Student: How does a small helical binder grip a site where greasy side chains lie on strands, with charged and polar groups in the loops around them? The target is a DUF2190 domain-containing protein from Actinomycetes.

Target sequence: MSNPTFSLGELTRKAGKPVEKFRLVKETEGKIEHAGAEDFPFGVITEAAAPQTGPEDNVLAHGLPEIVRVGTTQRVVNIATDDVITAGAVVYAAADGKVSDQGSIKVGIADRAVKNGLVRVHLFHPSIFAPTAGSPAPTPAEN

Starting binder, 74 residues: SMSRYEIEFMFLIIRDYLENGEDLDNLRIIIRNFLKQYSRRDVRRLHRYMLQNRRVRRFFEQFLRDNGYGFALQ

Modelled complex:
Amino acid sequence: MSNPTFSLGELTRKAGKPVEKFRLVKETEGKIEHAGAEDFPFGVITEAAAPQTGPEDNVLAHGLPEIVRVGTTQRVVNIATDDVITAGAVVYAAADGKVSDQGSIKVGIADRAVKNGLVRVHLFHPSIFAPTAGSPAPTPAEN
Amino acid sequence: SMSRYEIEFMFLIIRDYLENGEDLDNLRIIIRNFLKQYSRRDVRRLHRYMLQNRRVRRFFEQFLRDNGYGFALQ
């Protein structure tokens, strides 16, 4: 397999909210925030970032950059989790950009068991996250 | 059931482990735990996809024999 696609899969984005390293993120209006359990992730970050929130902020008073690199292609990456996860488990999007061993949106396969709140994940390519059946969203309420 | 993307992705994980000389004992753990979540039909579907690559096929078929998945070979 060609390597260039994986080595070119990082993009830069502004943080729209404070984000922590090792989290899945979604993109809203060109900026990123932590993905939730029902979000299809845009990608993963390995560095923290936060927006400049007002003219009185001492430009990143907390020392965080506003711009962060986002990994958007298949990769092996550590992601935060609150769960016990074993190698080979399918992992799912969870709250706050974390992953879980339960959920509705599969994001990857664990490479190793969780260690210190981080699980090493073979992260699916972002195009895989989007549901192929997604979306025409009919409205039938079933009793 | 195992999606087409999960099938393709497991193939890539196996291939990458084999190509990079990664720890095959850990790979076997990954595959064993992964397959616990899926049906016999899904294991057959995965095996069928592995046939496209001789190195992956050899490894995966031996894994199936060694781990109680012989049904998927025929």

Tutor: It has to cover the nonpolar surface while giving polar partners to any charges it buries. The structures and binding effects we discuss are all computed, and none is measured. Binder positions in our discussion are numbered 51 or lower, and target positions 74 or higher.

Student: Take D16R. Asp16, in the binder's first helix, has no lasting contact with the target. Does the replacement improve recognition?

Tutor: No; predicted recognition is about the same, so the starting design remains the incumbent. The binder shifts, Arg16 grazes the target's Val76, and Asn26 settles against the target's Arg112. These contacts seem too peripheral to matter.

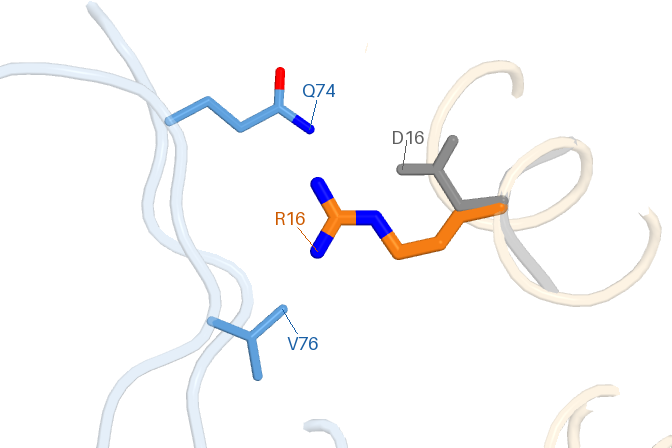
D16R near the target's Gln74 and Val76, with the old side chain gray, the new one orange and target residues blue. In every panel, a dashed line is a polar contact in that particular model; the description keeps to bonds found in a majority of the models.

Student: In E6T+N26W+I30L, Glu6 of the first helix starts with a salt bridge to the target's Lys106. In the second helix, Asn26 hydrogen-bonds to the Asp111 backbone, and Ile30 rests against Gly88 and Asp111. Tell me what this does to affinity.

Tutor: It lowers predicted affinity sharply, and the binder cannot be placed reliably. Threonine lacks the charge for the salt bridge and tryptophan is much bulkier than asparagine, but the three effects cannot be separated.

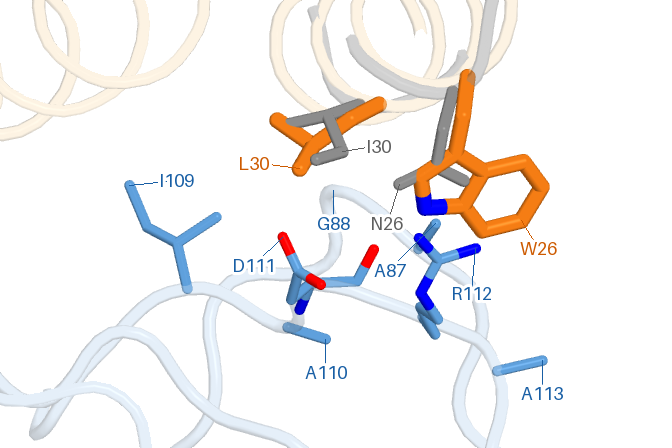
I30L and N26W, shown with the target's Gly88, Asp111 and Arg112.

Student: E6Q+I29V+Y38K changes Lys106's partner along with two light contacts: Ile29 brushes Ala87, and the loop residue Tyr38 brushes Val90 and Lys106. Is this candidate an improvement?

Tutor: No, a large predicted regression, with no dependable arrangement. Glutamine keeps glutamate's shape without its charge, which points toward the salt bridge, although Lys38 might also repel Lys106.

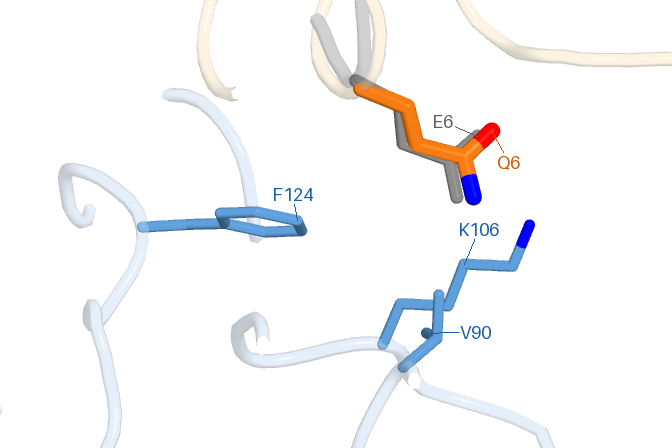
E6Q, shown with the target's Val90, Lys106 and Phe124.

Student: Gln37, in the second helix, leans on the target's Val90. Following Q37E, how does the binder compare with the incumbent?

Tutor: It is predicted to bind comparably, and the incumbent stays. Glu37 makes no persistent contact, so the touch on Val90 appears dispensable.

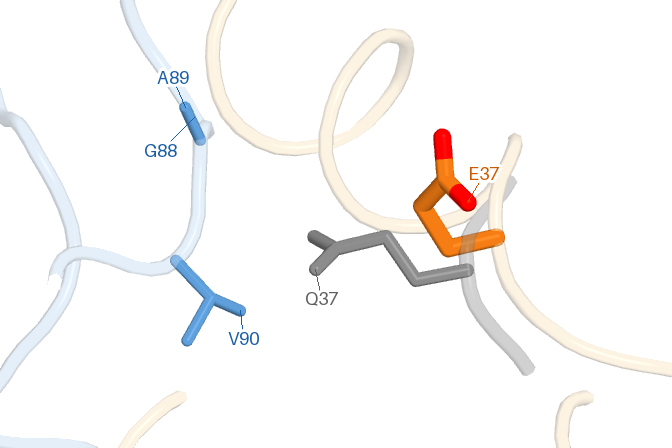
Q37E, shown with the target's Gly88, Ala89 and Val90.

Student: Does E6W alone, at the position paired with Lys106, confer better recognition?

Tutor: No, modelled recognition worsens greatly, and no trustworthy complex emerges. Here position 6 is the only change. An indole ring offers plenty of nonpolar surface, but apparently cannot substitute for a carboxylate beside that lysine.

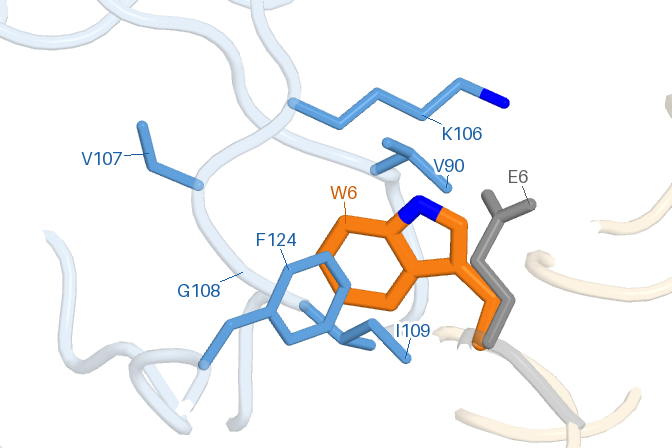
E6W, shown with the target's Val90, Lys106, Ile109 and Phe124.

Student: E6R+R15M+Q37T replaces the Lys106 partner, the Val90 contact at Gln37, and Arg15, which has no regular target contact. What happens to affinity?

Tutor: Predicted affinity falls steeply, and the binder's position becomes uncertain. Arg6 would put a positive charge by a lysine, a plausible cause, though the other replacements may contribute.

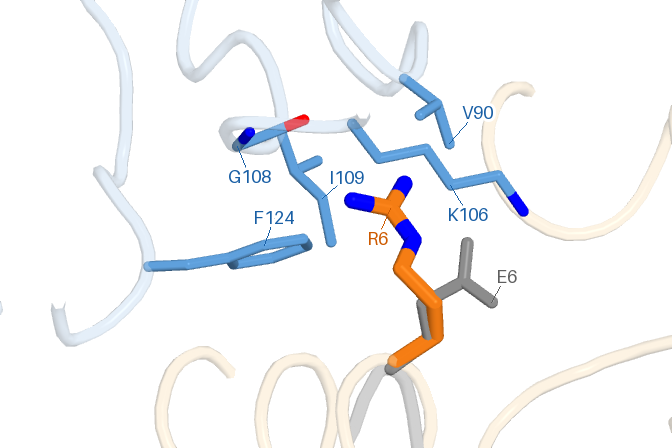
E6R, shown with the target's Val90, Lys106 and Phe124.

Student: Consider E6W+Y17K+I30Q. Besides Glu6's salt bridge, it involves Tyr17's hydrogen bond to Asp111 and Ile30's contacts with Gly88 and Asp111. Does it represent an improvement?

Tutor: No, the prediction is a severe regression without a credible docking. E6W does that by itself, so we learn little about Lys17 or Gln30, except that together they do not compensate.

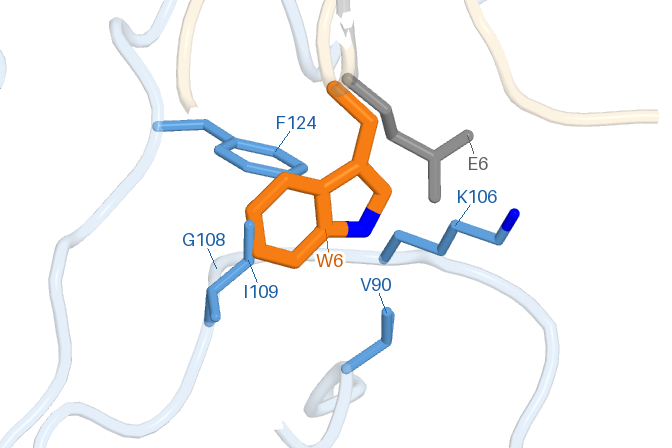
E6W, shown with the target's Lys106, Ile109 and Phe124.

Student: Following E6M+Y17T+F34M, how does binding compare? Glu6 pairs with Lys106, Tyr17 bonds to Asp111, and Phe34 of the second helix covers Val90 and Ile109.

Tutor: It is expected to be far worse than the incumbent's, again with no reliable placement. A charge, a long-reaching hydrogen-bond donor and a nonpolar ring disappear together, so the blame cannot be apportioned.

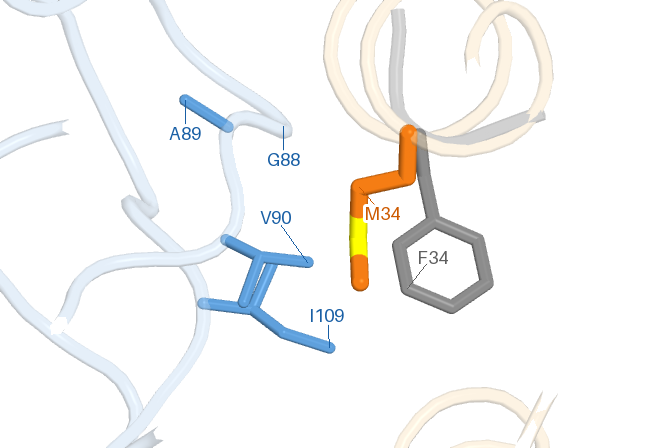
F34M, shown with the target's Gly88, Val90 and Ile109.

Student: In D16R+L18I+N26Q, neither Asp16 nor Leu18 holds on to the target, while Asn26 bonds to the Asp111 backbone. Does recognition improve?

Tutor: Yes, predicted recognition improves, and this candidate becomes the incumbent, carrying all three replacements forward. Gln26 keeps the backbone bond and also lies against Arg112 and hydrogen-bonds to it, while Asn33 loses its touch on Gly88. Arg16 and Ile18 make no lasting contact. Glutamine's extra reach is an attractive explanation, and D16R alone was neutral, but nothing isolates N26Q.

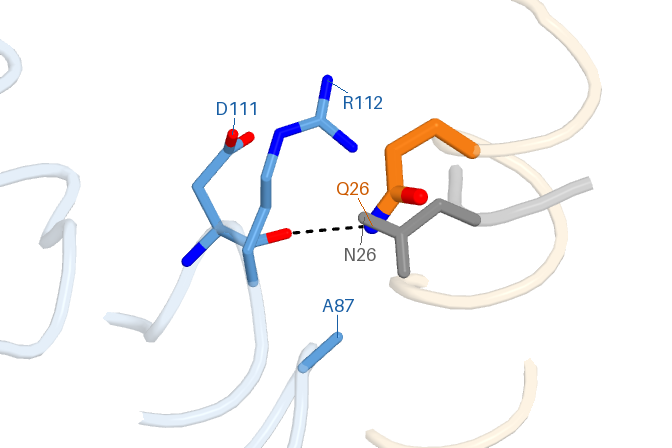
N26Q, shown with the target's Ala87, Asp111 and Arg112.

Student: E6R+F9W+Y38F changes the salt-bridging Glu6, Tyr38 with its faint contacts, and Phe9 of the first helix, which sits among the target's Gln74, Ile109, His122, Leu123 and Phe124. Tell me the effect on affinity.

Tutor: It drops greatly in the prediction, leaving no convincing bound arrangement. Charge reversal beside Lys106 could be enough. Tryptophan might also crowd position 9, but this combination cannot show that.

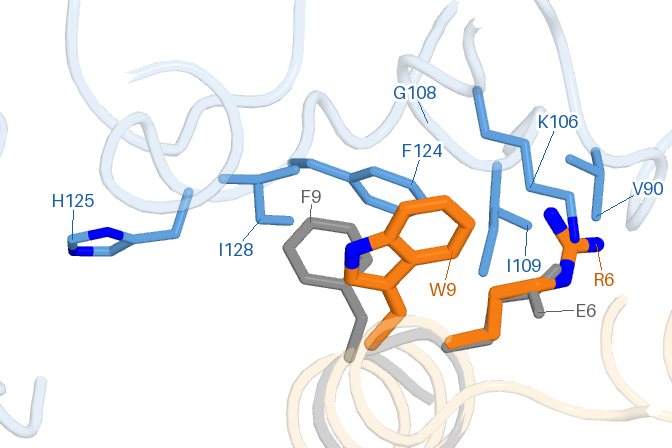
F9W and E6R, shown with the target's Lys106, Ile109 and Phe124.

Student: F9T puts a small side chain where that ring meets five target residues. Is it an improvement?

Tutor: Yes, a large predicted improvement, and it joins the incumbent. Thr9 touches only Ile109, His122 and Phe124, but the binder repositions. Tyr5 gains contact with His125 and a hydrogen bond to Ser127, and Glu6 reaches Val90, while Phe34 leaves Val90. The ring may have been propping the helix away from a better fit. A residue with many contacts can still hinder its neighbours.

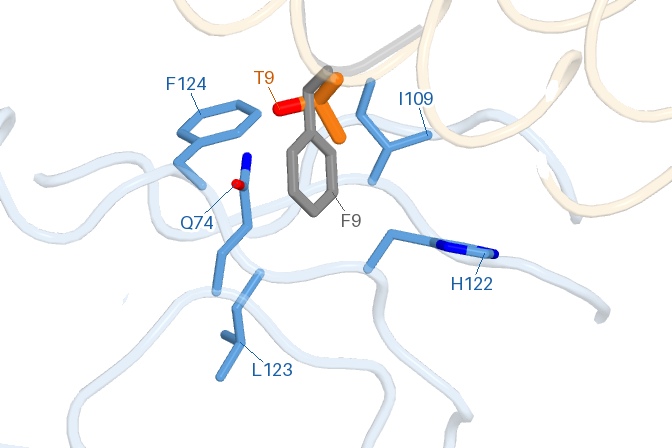
F9T, shown with the target's Gln74, Ile109, His122, Leu123 and Phe124.

Student: Arg4, near the start of the first helix, rests on the target's Pro136. How does the binder compare following R4K?

Tutor: Its modelled binding is comparable, so Arg4 stays. Lys4 lets go of Pro136, while Ile30 picks up Gly88 and Phe34 picks up Val90. The proline contact looks optional, or those gains offset its loss.

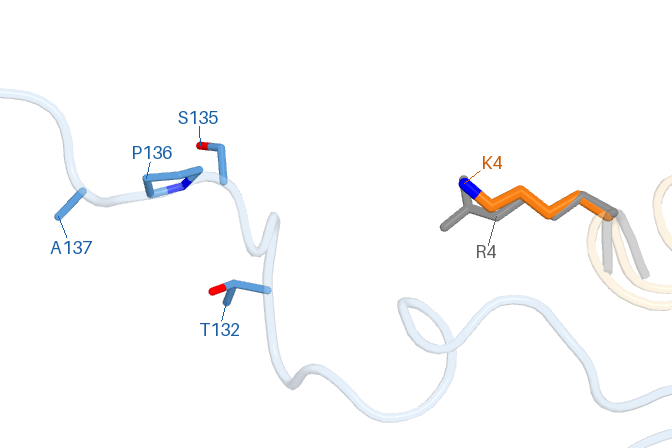
R4K, shown with the target's Ser135, Pro136 and Ala137.

Student: Now Y5W+I13S+N33M. Tyr5 lies against Phe124, His125, Ser127 and Ile128, hydrogen-bonding to Ser127 and the Ile128 backbone. Ile13 covers Ile109 and His122, and Asn33 bonds to the Ala87 backbone. Does this confer better recognition?

Tutor: No, computed recognition worsens greatly. The binder shifts, and Trp5 reaches Pro126 and Ala137 but loses Ile128 and both hydrogen bonds. Ser13 bonds to His122 but abandons Ile109, and Met33 trades its backbone bond for contact with Gly88. Tyr38 gains a hydrogen bond to Lys106, yet Thr9 and Met10 leave Ile109, and Glu6 leaves Val90. Uncovering Ile109 and losing established hydrogen bonds probably outweigh the gains, though no single replacement can be blamed.

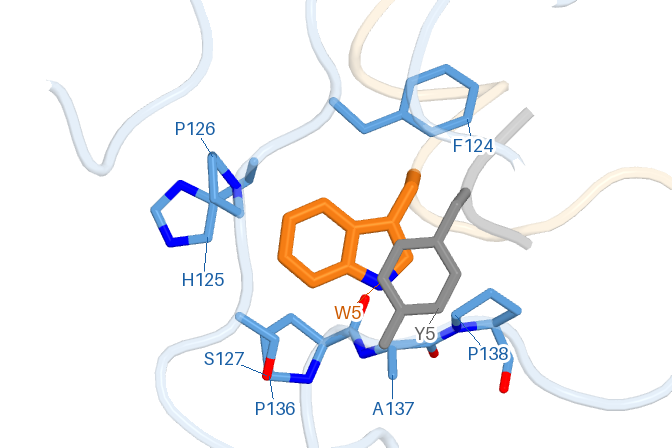
Y5W, shown with the target's Phe124, His125, Pro126, Ser127 and Ala137.

Student: Leu51, in the third helix, has no sustained contact with the target. What does L51F do to affinity?

Tutor: It leaves predicted affinity essentially unchanged, and is not kept. Phe51 is also out of reach, so its larger surface presumably has nothing on the target to cover.

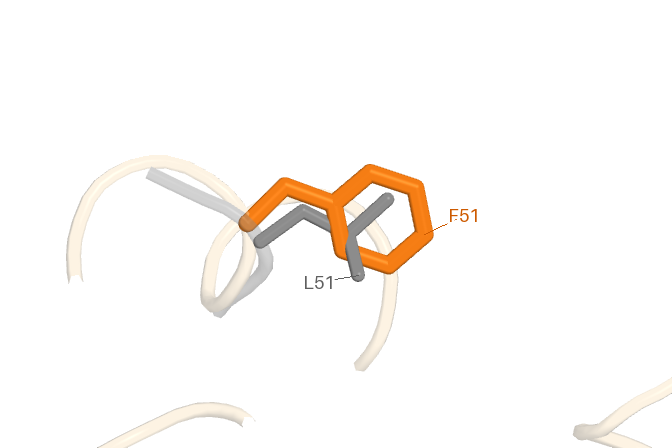
L51F, with no target residue close enough to be drawn.

Student: In the incumbent, Glu6 touches Val90 and Phe124 as well as pairing with Lys106. Is E6R alone an improvement?

Tutor: No, a major predicted regression, with no dependable complex. Arginine has a long chain to lay against nonpolar neighbours, but the opposite charge. Every replacement tried here removes the negative charge, and every candidate carrying one fares badly, which suggests that the salt bridge anchors the binder.

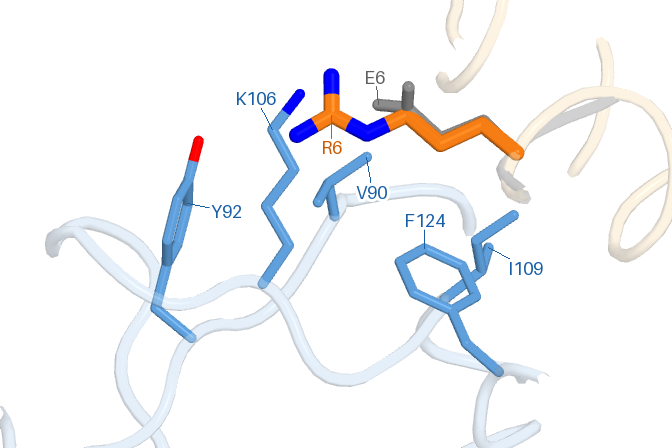
E6R, shown with the target's Val90, Lys106, Ile109 and Phe124.

Student: Tyr49, in the third helix, just skims the target's Pro138. Following Y49I, how does binding compare?

Tutor: It is expected to be about equal, and the incumbent stands. Ile49 keeps no regular contact, so that glancing touch probably contributes little.

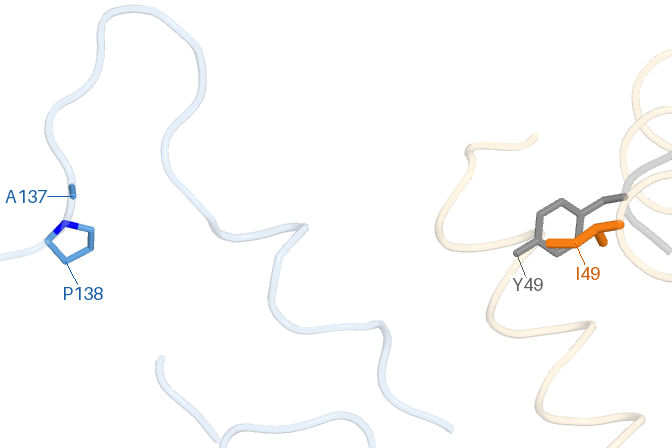
Y49I, shown with the target's Ala137 and Pro138.

Student: Phe34 lies over the target's Gly88 and Ile109. Does F34R improve recognition?

Tutor: No, predicted recognition becomes much worse. Arg34 touches the same two residues, but the binder shifts: Tyr5 loses Phe124, Glu6 loses Val90, and Thr9 loses Ile109. A charged group probably suits this nonpolar patch poorly, and the disturbance spreads to the first helix.

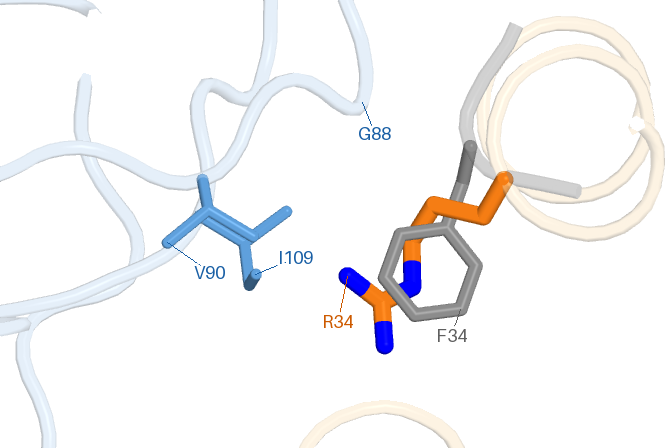
F34R, shown with the target's Gly88, Val90 and Ile109.

Student: Which design comes out best overall?

Tutor: The one carrying F9T+D16R+L18I+N26Q. It is predicted to bind far better than the start, with a confidently modelled interface.

Final binder: SMSRYEIETMFLIIRRYIENGEDLDQLRIIIRNFLKQYSRRDVRRLHRYMLQNRRVRRFFEQFLRDNGYGFALQ

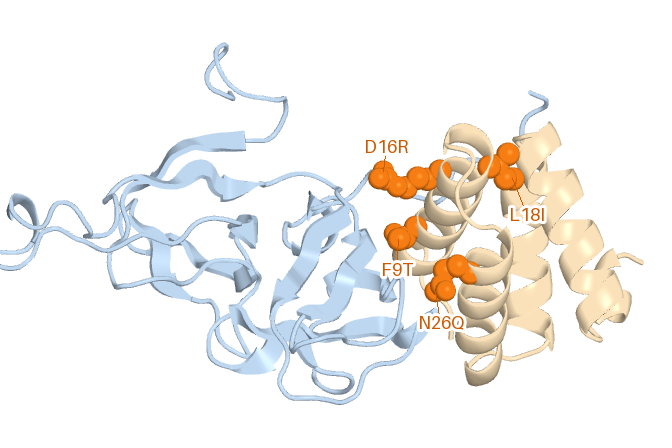
The whole final complex, with the target pale blue, the binder pale orange and side chains that differ from the start as orange spheres.

Student: So what does this target want from a binder?

Tutor: The predictions favor two helices sharing the work. The first needs a negative charge at position 6 for the target's Lys106, and does better with the small threonine at position 9 than with phenylalanine. From the second, a nonpolar ring at position 34 covers Gly88 and Ile109. These three preferences have the support of single replacements.

Less directly, the predictions favor keeping Met10 and Ile13 against Ile109, with hydrogen bonds around that patch: Tyr5 to Ser127 and the Ile128 backbone, Tyr17 to Asp111, Gln26 to the Asp111 backbone, and Asn33 to the Ala87 backbone. Positions 4, 16, 37, 49 and 51 tolerate the replacements tried singly, with little predicted gain. Avoid neutralizing or reversing the charge at position 6, crowding position 9, or putting a positive charge at position 34.